# Antibody Fv against a bacterial PIN domain nuclease

The target is the PIN domain nuclease of a toxin-antitoxin system, from Bacteria.

Target sequence: MRQVIDASVVLAWLLAERGGEAIEADGGPYCLSSVNLAEVLTKSVDRGLAVGEVMRLMKRLPIEHHDYARDDAALSAELRTATRVHGLSLGDRACLALGERLQLRVLTADAAWAAFDLGIDVHLIR

Starting antibody, heavy chain (HC) and light chain (LC) variable domains, each numbered sequentially from its first residue: VH: QVQLVQSGAEVKKPGSSVKVSCKASGYISTNYPMHWVRQAPGQGLEWIGYINIRSGEAEYNQKFKDKATITADESTNTAYMELSSLRSEDTAVYYCARFDDERDYWGQGTLVTVSS VL: DIQMTQSPSTLSASVGDRVTITCSASSSVKFYHWYQQKPGKAPKLLIYTIDDLESGVPARFSGSGSGTEFTLTISSLQPDDFATYYCHQRNQQPWTFGQGTKVEVK

A model of the two together, with the target as the first chain:
Amino acid sequence: MRQVIDASVVLAWLLAERGGEAIEADGGPYCLSSVNLAEVLTKSVDRGLAVGEVMRLMKRLPIEHHDYARDDAALSAELRTATRVHGLSLGDRACLALGERLQLRVLTADAAWAAFDLGIDVHLIR
Amino acid sequence: QVQLVQSGAEVKKPGSSVKVSCKASGYISTNYPMHWVRQAPGQGLEWIGYINIRSGEAEYNQKFKDKATITADESTNTAYMELSSLRSEDTAVYYCARFDDERDYWGQGTLVTVSS
Amino acid sequence: DIQMTQSPSTLSASVGDRVTITCSASSSVKFYHWYQQKPGKAPKLLIYTIDDLESGVPARFSGSGSGTEFTLTISSLQPDDFATYYCHQRNQQPWTFGQGTKVEVK
Repeated sequence: MRQVIDASVVLAWLLAERGGEAIEADGGPYCLSSVNLAEVLTKSVDRGLAVGEVMRLMKRLPIEHHDYARDDAALSAELRTATRVHGLSLGDRACLALGERLQLRVLTADAAWAAFDLGIDVHLIR
Repeated sequence: QVQLVQSGAEVKKPGSSVKVSCKASGYISTNYPMHWVRQAPGQGLEWIGYINIRSGEAEYNQKFKDKATITADESTNTAYMELSSLRSEDTAVYYCARFDDERDYWGQGTLVTVSS
Repeated sequence: DIQMTQSPSTLSASVGDRVTITCSASSSVKFYHWYQQKPGKAPKLLIYTIDDLESGVPARFSGSGSGTEFTLTISSLQPDDFATYYCHQRNQQPWTFGQGTKVEVK
């Protein structure tokens, strides 16, 4: 099933955390914004891992990489009003903007995303 | 090419401290931390912790948090590990290591012997 | 802490033998490595990210496994292969090694 994933989902899979089993090598494809990729890599570096090692492991998933483009920036800004009170970051809004642009379900580990109606199909992994 | 050169072997008395150095050449260590690993005689490998040489931030295996202090000098590309309150069970070879994308770089090891 | 348990602890073998070493993790790991160590030397990386051979490692070495069970295989043991082998995980700090498997001449 083609769907958008955020950094929390990728990290749960990489680190073998609860909920990471929601994505599988034979599932997907999983659409990932380059902003969320940067988040995944940054948190992995903070844990002492090498960027190349993380990217090599991620190749085991059918990830469809999407650049963060001008249209995504516009969509993420429009989402600011609906998401301000829940404190969603630019990275979170980049993920949601990708979901809006592709008209796909968005998968996340962050329960706060389920609390509001954005017209985007949001599904929690745990 | 990355090369890690460690300080020489040390013989210490119980209760004292020792500081082992690891000088890196051939790289800028801003995003690749320097790790410390020990091996007691006839035993396996234990990860002690690491330091980001640029920031000076270190992380420790909880087992060694009160035994080891990891520091760095960015200007000389050198990492240090100080072991305090030495006991005979601290006798081991201490390695520094850098874990790169496709390869590791390891120092030659520094034997620290604690005997009365 | 993720515990890495190797089997066997010691293995006696002859040149030409197929050698298999297993490693069991106490919970699932994705960042997983195999090391070779000879007396008086630092560990040498053999296999990174489960089954990728380090540059210069002979093709007789292979890795396999997933989840909690991993295997290092030497298809035809050579004189240079008598050494101690360690599995290692980087999924969760503290990063841990298996207790080692010594491969010695029969």

All structures, contacts and changes in binding described here are a computational model's predictions; none of them has been measured.

## LC Phe31→Tyr

Replacement LC Phe31→Tyr, standing against the reference: predicted to underperform it by a large margin. Phe31 sits in CDR-L1, where its ring packs against target Leu14, Leu49, Glu53, Val54 and Leu57. The model finds no dependable placement for Tyr31, so those contacts can't be counted on. Tyrosine is phenylalanine plus a hydroxyl, and a likely reason for the drop is that this mostly nonpolar patch has little use for a polar group. The reference keeps Phe31.

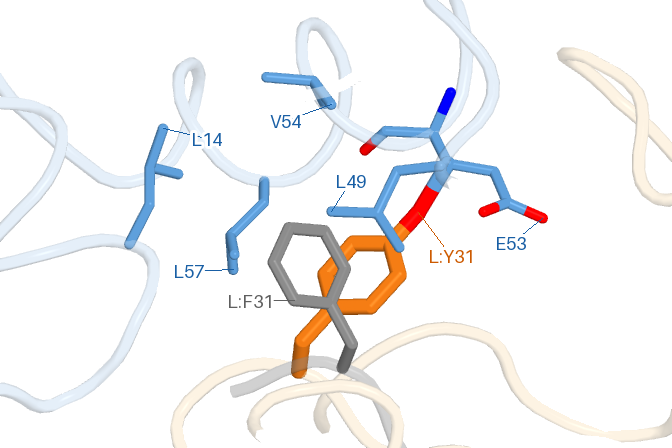
LC Phe31→Tyr, with the old side chain in gray, the new one in orange and target residues Leu14, Leu49, Glu53, Val54 and Leu57 in blue. Throughout, dashed lines are the polar contacts of just the one model drawn; some don't hold up in repeat predictions, and the text doesn't count them.

## LC Lys30→Leu with LC Asn91→Leu

With LC Lys30→Leu and LC Asn91→Leu in place, the binder is predicted to bind the target far worse. In CDR-L1, the Lys30 side chain hydrogen-bonds to the backbone of target Trp13 and packs on Trp13 and Leu57. In CDR-L3, the Asn91 side chain hydrogen-bonds to the backbone of target Leu14, while its own backbone bonds to Arg47. Neither leucine is placed reliably. Leucine's side chain cannot hydrogen-bond, so losing both polar links at once may explain the fall, but the two shares can't be separated. Neither replacement is kept.

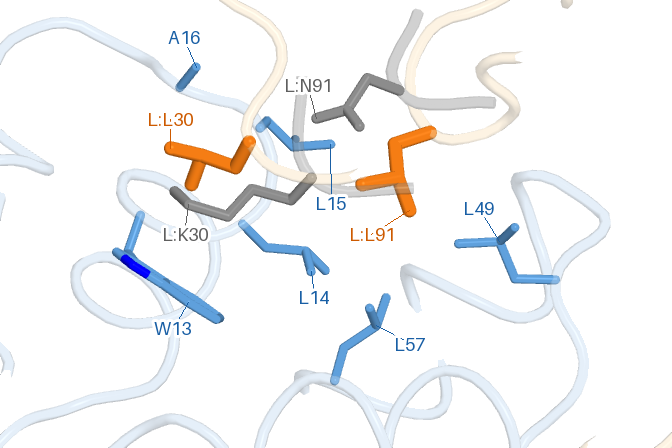
LC Lys30→Leu and LC Asn91→Leu, shown with target residues Trp13, Leu14, Leu15, Ala16, Leu49 and Leu57.

## HC Phe99→Tyr

Carrying HC Phe99→Tyr, the binder is expected to bind about like the reference. Phe99, in CDR-H3, has only a marginal contact with target Ala50. Tyr99 appears to do much more: its side chain hydrogen-bonds to Glu53 and to the backbone of Gly48 and Ala50, and it packs on Ala50. LC Lys30 also gains packing on Leu14. The contacts do not explain why these additions bring no predicted benefit. Phe99 stays in the reference.

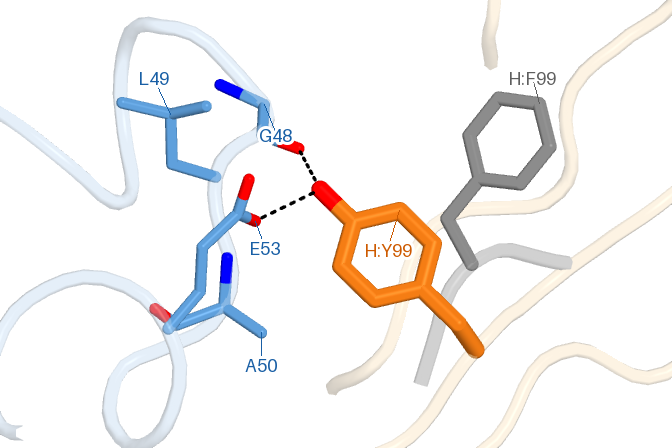
HC Phe99→Tyr, shown with target residues Gly48, Leu49, Ala50 and Glu53.

## LC Phe31→Gln

Replacement LC Phe31→Gln, standing against the reference: predicted to underperform it. This is the CDR-L1 position whose phenylalanine packs on target Leu14, Leu49, Glu53, Val54 and Leu57. Gln31 has no well-defined position in the model. Glutamine is polar and has no aromatic ring, so it is probably a poor substitute among these largely nonpolar neighbors. Phe31 is retained.

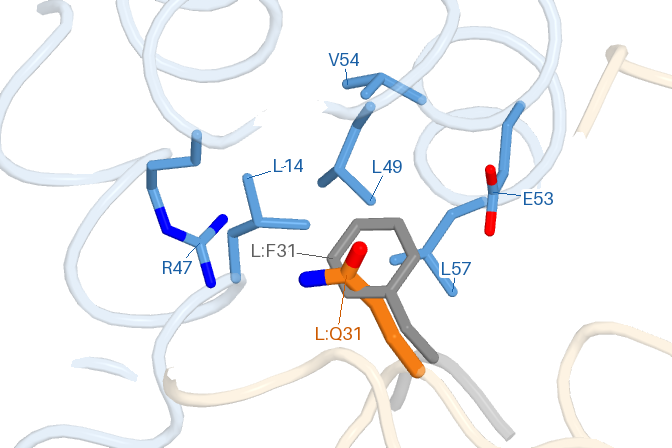
LC Phe31→Gln, shown with target residues Leu14, Arg47, Leu49, Glu53, Val54 and Leu57.

## HC Asp101→Ser

With HC Asp101→Ser in place, the binder is predicted to bind the target about equally well. Asp101, in CDR-H3, hydrogen-bonds through its side chain to the backbone of target Gly52, packs on Gly52, and bonds through its own backbone to Arg56. Ser101 keeps only the packing on Gly52. Elsewhere, LC Tyr48 gains a hydrogen bond to Arg56 and LC Asp52 a salt bridge with Arg60, which may offset the loss. The reference keeps Asp101.

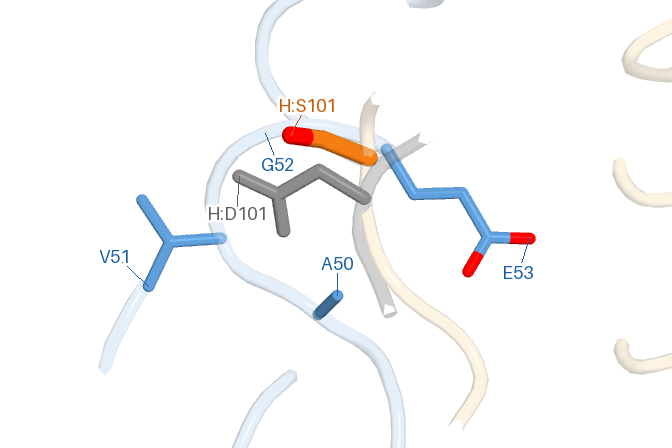
HC Asp101→Ser, shown with target residues Ala50, Val51, Gly52 and Glu53.

## LC His33→Glu

Carrying LC His33→Glu, the binder is expected to bind worse than the reference. His33, in CDR-L1, hydrogen-bonds to target Glu53. Glu33 instead brings a negative charge close to that same acidic residue, and repulsion is the likely reason for the drop. Other contacts go too: the HC Glu102 salt bridge with Arg56, the LC Lys30 hydrogen bond to the backbone of Trp13, and LC Phe31 packing on Glu53. New packing by LC Lys30 on Leu14 and LC Ile50 on Leu57 does not make up for this. His33 stays.

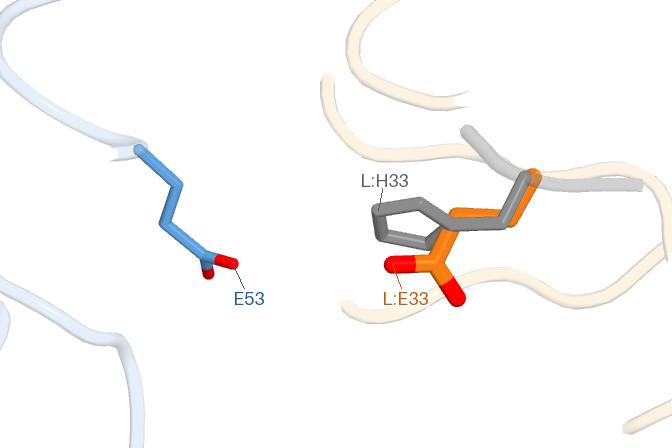
LC His33→Glu, shown with target residue Glu53.

## HC Asp101→Gly with LC Tyr32→Leu

Replacements HC Asp101→Gly and LC Tyr32→Leu, standing against the reference: together predicted to outperform it. In CDR-H3, Asp101 gives up its hydrogen bonds to Gly52 and Arg56, and Gly101 has only glancing contact with target Ala50, Gly52, Glu53 and Arg56. In CDR-L1, neither Tyr32 nor Leu32 holds a lasting contact with the target. The contacts therefore do not account for the gain, and it can't be assigned to either replacement. Both enter the reference.

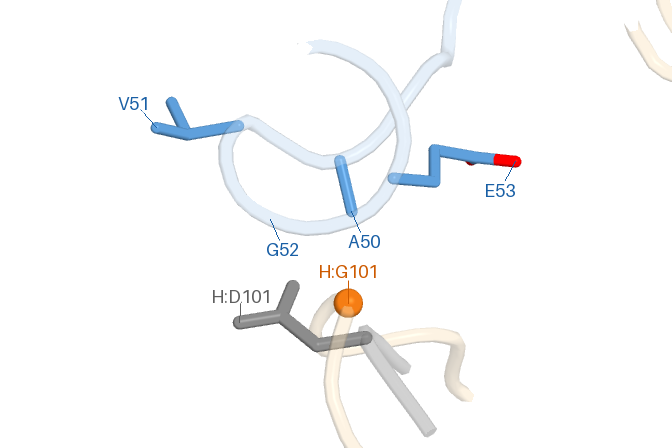
HC Asp101→Gly, shown with target residues Ala50, Val51, Gly52 and Glu53.

## HC Gly101→Met

With HC Gly101→Met in place, the binder is predicted to bind the target worse. Gly101 only grazes the target, whereas Met101 packs on target Gly52. More contact does not mean better binding here; a plausible reading is that this part of CDR-H3 has little room for a large side chain. The reference keeps Gly101.

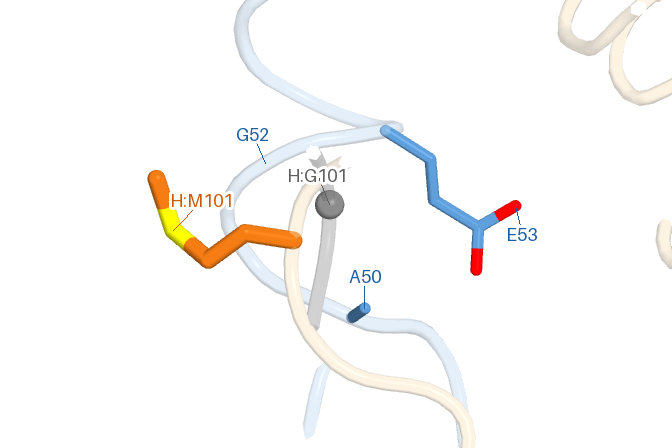
HC Gly101→Met, shown with target residues Ala50, Gly52 and Glu53.

## LC Asp52→Ser

Carrying LC Asp52→Ser, the binder is expected to bind about like the reference. Asp52, in CDR-L2, packs on target Arg56 and forms a salt bridge with it. Ser52 is uncharged and makes only slight contact with Arg56. Losing an ion pair might be expected to cost binding, but other acidic residues nearby, such as LC Asp51, may leave the region adequately served. Asp52 remains.

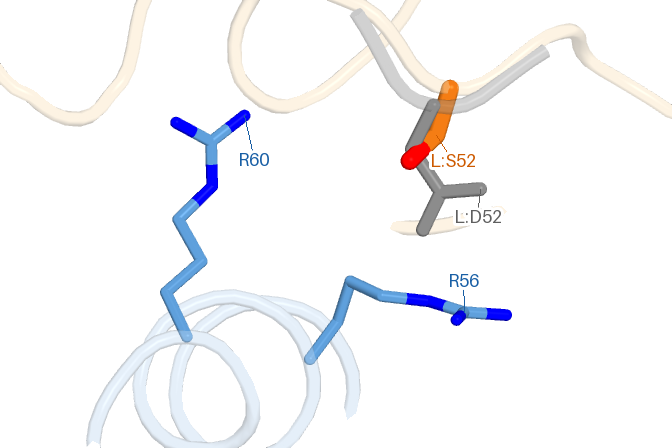
LC Asp52→Ser, shown with target residues Arg56 and Arg60.

## LC Ser28→Thr

Replacement LC Ser28→Thr, standing against the reference: predicted to match it, near enough. Ser28 lies in CDR-L1 and makes only faint contact with target Ala16. Thr28, larger by one methyl group, packs on Ala16. So small a nonpolar addition probably contributes little. Ser28 is kept.

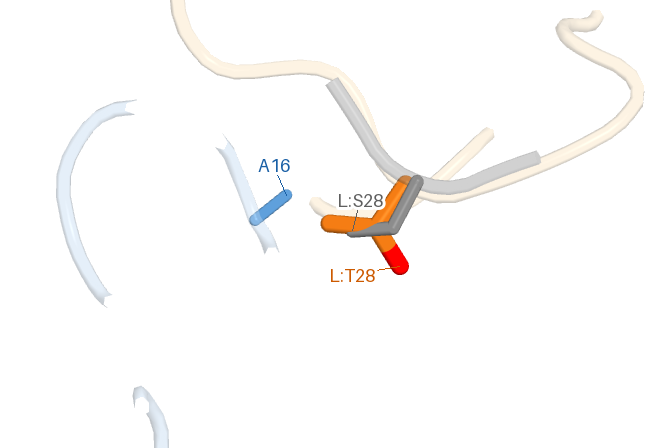
LC Ser28→Thr, shown with target residue Ala16.

## HC Gly101→Tyr

With HC Gly101→Tyr in place, the binder is predicted to bind the target worse. As methionine does at this CDR-H3 position, Tyr101 packs on target Gly52, where Gly101 makes only light contact. The aromatic ring brings no predicted advantage, and its size is again the likeliest problem. Gly101 stays in the reference.

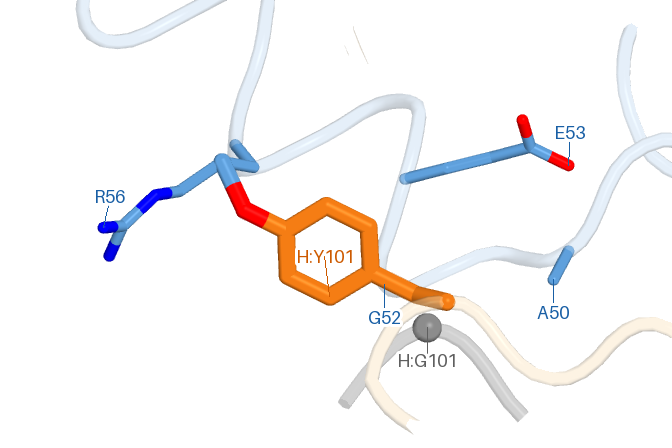
HC Gly101→Tyr, shown with target residues Ala50, Gly52, Glu53 and Arg56.

## LC Thr49→Gln

Carrying LC Thr49→Gln, the binder is expected to bind about like the reference. Thr49, in CDR-L2, packs on target Leu57 and bonds through its backbone to Arg60. Gln49 keeps both contacts, adds side-chain hydrogen bonds to the backbone of Glu53 and Leu57, and packs on Arg56. HC Gly101 gains a backbone hydrogen bond to Arg56 and LC Tyr48 packs on Glu53, while LC Phe31 loses its packing there. Why the larger network brings no gain is not clear from the contacts. Thr49 stays.

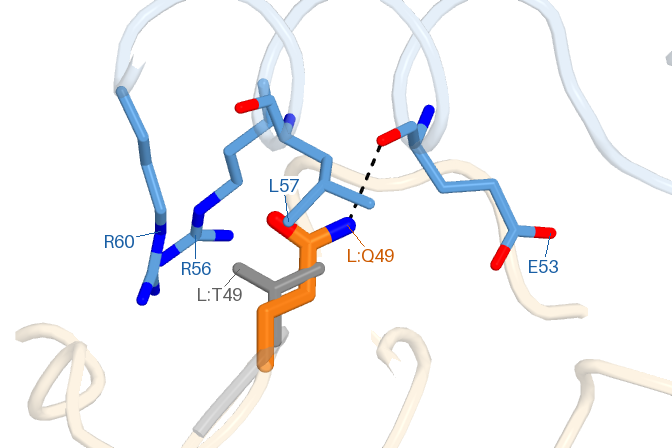
LC Thr49→Gln, shown with target residues Glu53, Arg56, Leu57 and Arg60.

## HC Pro33→Leu

Replacement HC Pro33→Leu, standing against the reference: predicted to outperform it. Pro33, in CDR-H1, packs on target Gly48, and Leu33 does the same. The one listed change is elsewhere, where the backbone of HC Gly101 now hydrogen-bonds to Arg56. Leucine's larger nonpolar side chain may suit this spot better, though the contacts explain the gain only in part. Leu33 joins the reference.

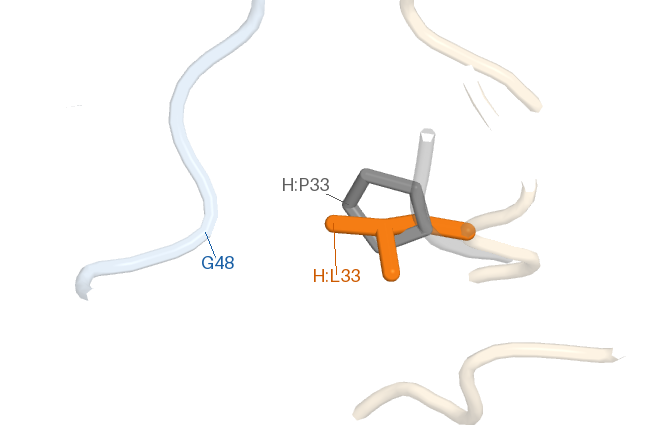
HC Pro33→Leu, shown with target residue Gly48.

## HC Gly101→Tyr, now alongside HC Leu33

With HC Gly101→Tyr in place, the binder is predicted to bind the target worse. The CDR-H3 replacement is a familiar one, but the reference now contains Leu33, and Gly101 has its backbone hydrogen bond to target Arg56. Tyr101 loses that bond and packs on Gly52 instead. The outcome again fits a position that disfavors bulk. Gly101 is retained.

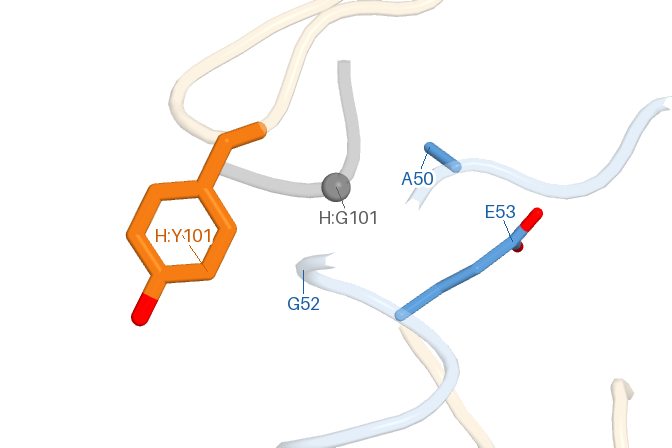
HC Gly101→Tyr in the reference carrying HC Leu33, shown with target residues Ala50, Gly52 and Glu53.

## LC Lys30→Met

Carrying LC Lys30→Met, the binder is expected to bind about like the reference. Lys30, in CDR-L1, hydrogen-bonds to the backbone of target Trp13 and packs on Trp13, Leu14 and Leu57. Met30 gives up the hydrogen bond, keeps all that packing and adds Ala16. Extra nonpolar contact may balance the lost polar one. Lys30 stays.

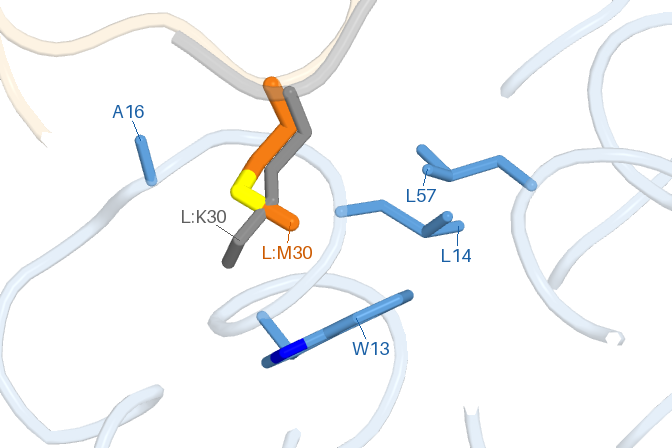
LC Lys30→Met, shown with target residues Trp13, Leu14, Ala16 and Leu57.

## LC Trp95→Phe

Replacement LC Trp95→Phe, standing against the reference: predicted to outperform it. Trp95, in CDR-L3, packs on target Gly48 and Leu49. Phe95 keeps the Gly48 contact but not the one with Leu49. HC Asn31 gains packing on Ala50, and LC Phe31 loses its contact with Glu53. A smaller aromatic ring may fit better beside Gly48 and let neighboring loops settle. Phe95 enters the reference.

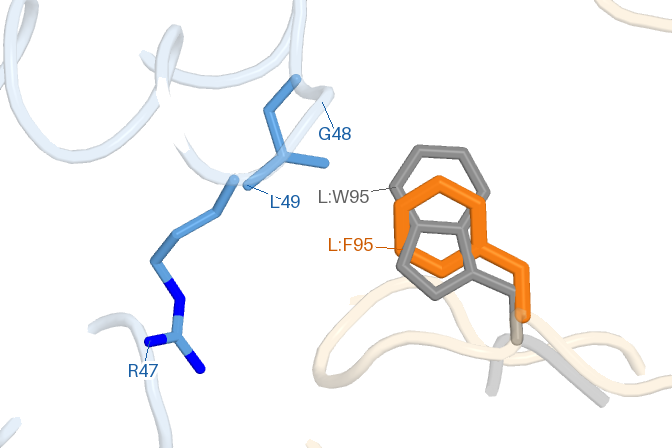
LC Trp95→Phe, shown with target residues Arg47, Gly48 and Leu49.

## HC Arg54→Gly with HC Phe99→Tyr

With HC Arg54→Gly and HC Phe99→Tyr in place, the binder is predicted to bind the target worse. Position 54, in CDR-H2, has no lasting target contact before or after, and in CDR-H3 both Phe99 and Tyr99 only skim Ala50 and Glu53. The losses lie elsewhere: HC Asn31 packing on Ala50, the LC Tyr48 hydrogen bond to the backbone of Glu53, and the LC Glu54 salt bridge with Arg56. LC Phe31 regains packing on Glu53 and LC Asp52 packs on Arg56. The damage appears indirect, and neither replacement can be singled out. Both are dropped.

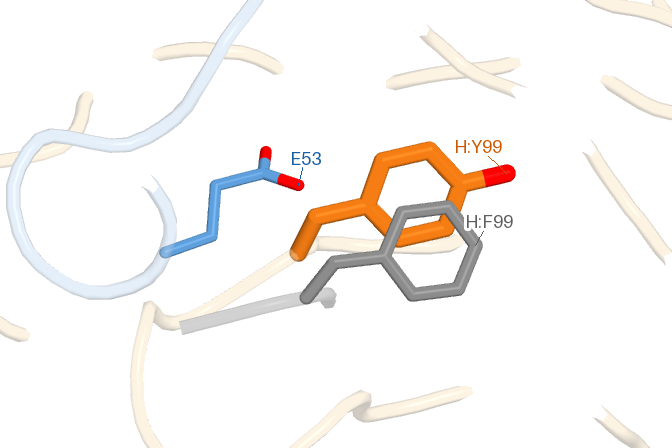
HC Phe99→Tyr, shown with target residue Glu53.

## The best design

The best design carries HC Pro33→Leu, HC Asp101→Gly, LC Tyr32→Leu and LC Trp95→Phe. It is predicted to bind far better than the starting antibody.

Best design, HC and LC: VH: QVQLVQSGAEVKKPGSSVKVSCKASGYISTNYLMHWVRQAPGQGLEWIGYINIRSGEAEYNQKFKDKATITADESTNTAYMELSSLRSEDTAVYYCARFDGERDYWGQGTLVTVSS VL: DIQMTQSPSTLSASVGDRVTITCSASSSVKFLHWYQQKPGKAPKLLIYTIDDLESGVPARFSGSGSGTEFTLTISSLQPDDFATYYCHQRNQQPFTFGQGTKVEVK

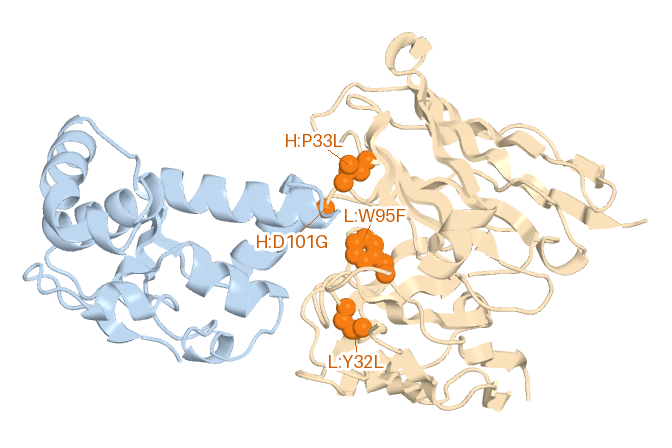
The whole final complex, with the target in pale blue, the binder in pale orange and the side chains that differ from the start as orange spheres.

## What this target wants from a binder

The predictions favor a nonpolar aromatic anchor at LC 31, set against Leu49, Val54 and Leu57: phenylalanine holds the position, while tyrosine and glutamine both lose. At LC 95 they favor phenylalanine over tryptophan beside Gly48, and at HC 33 leucine over proline against the same glycine.

At HC 101 they favor a small residue. Methionine and tyrosine both do worse than glycine, and serine merely equals the original aspartate. Glycine's own gain arrived together with LC Tyr32→Leu, so its share remains uncertain.

Charge should complement the target. Acidic LC residues 51, 52 and 54 face Arg60 and Arg56, and LC Arg90 pairs with Glu53; a second acid near Glu53, as at LC 33, is best avoided. Not every ion pair is essential, since serine at LC 52 costs little.

LC 28, 30 and 49 tolerate the single changes tried. LC Asn91 is worth keeping for its link to the Leu14 backbone, though it was only tested together with Lys30. Finally, added contacts are a weak guide by themselves: several replacements gain them without any predicted improvement.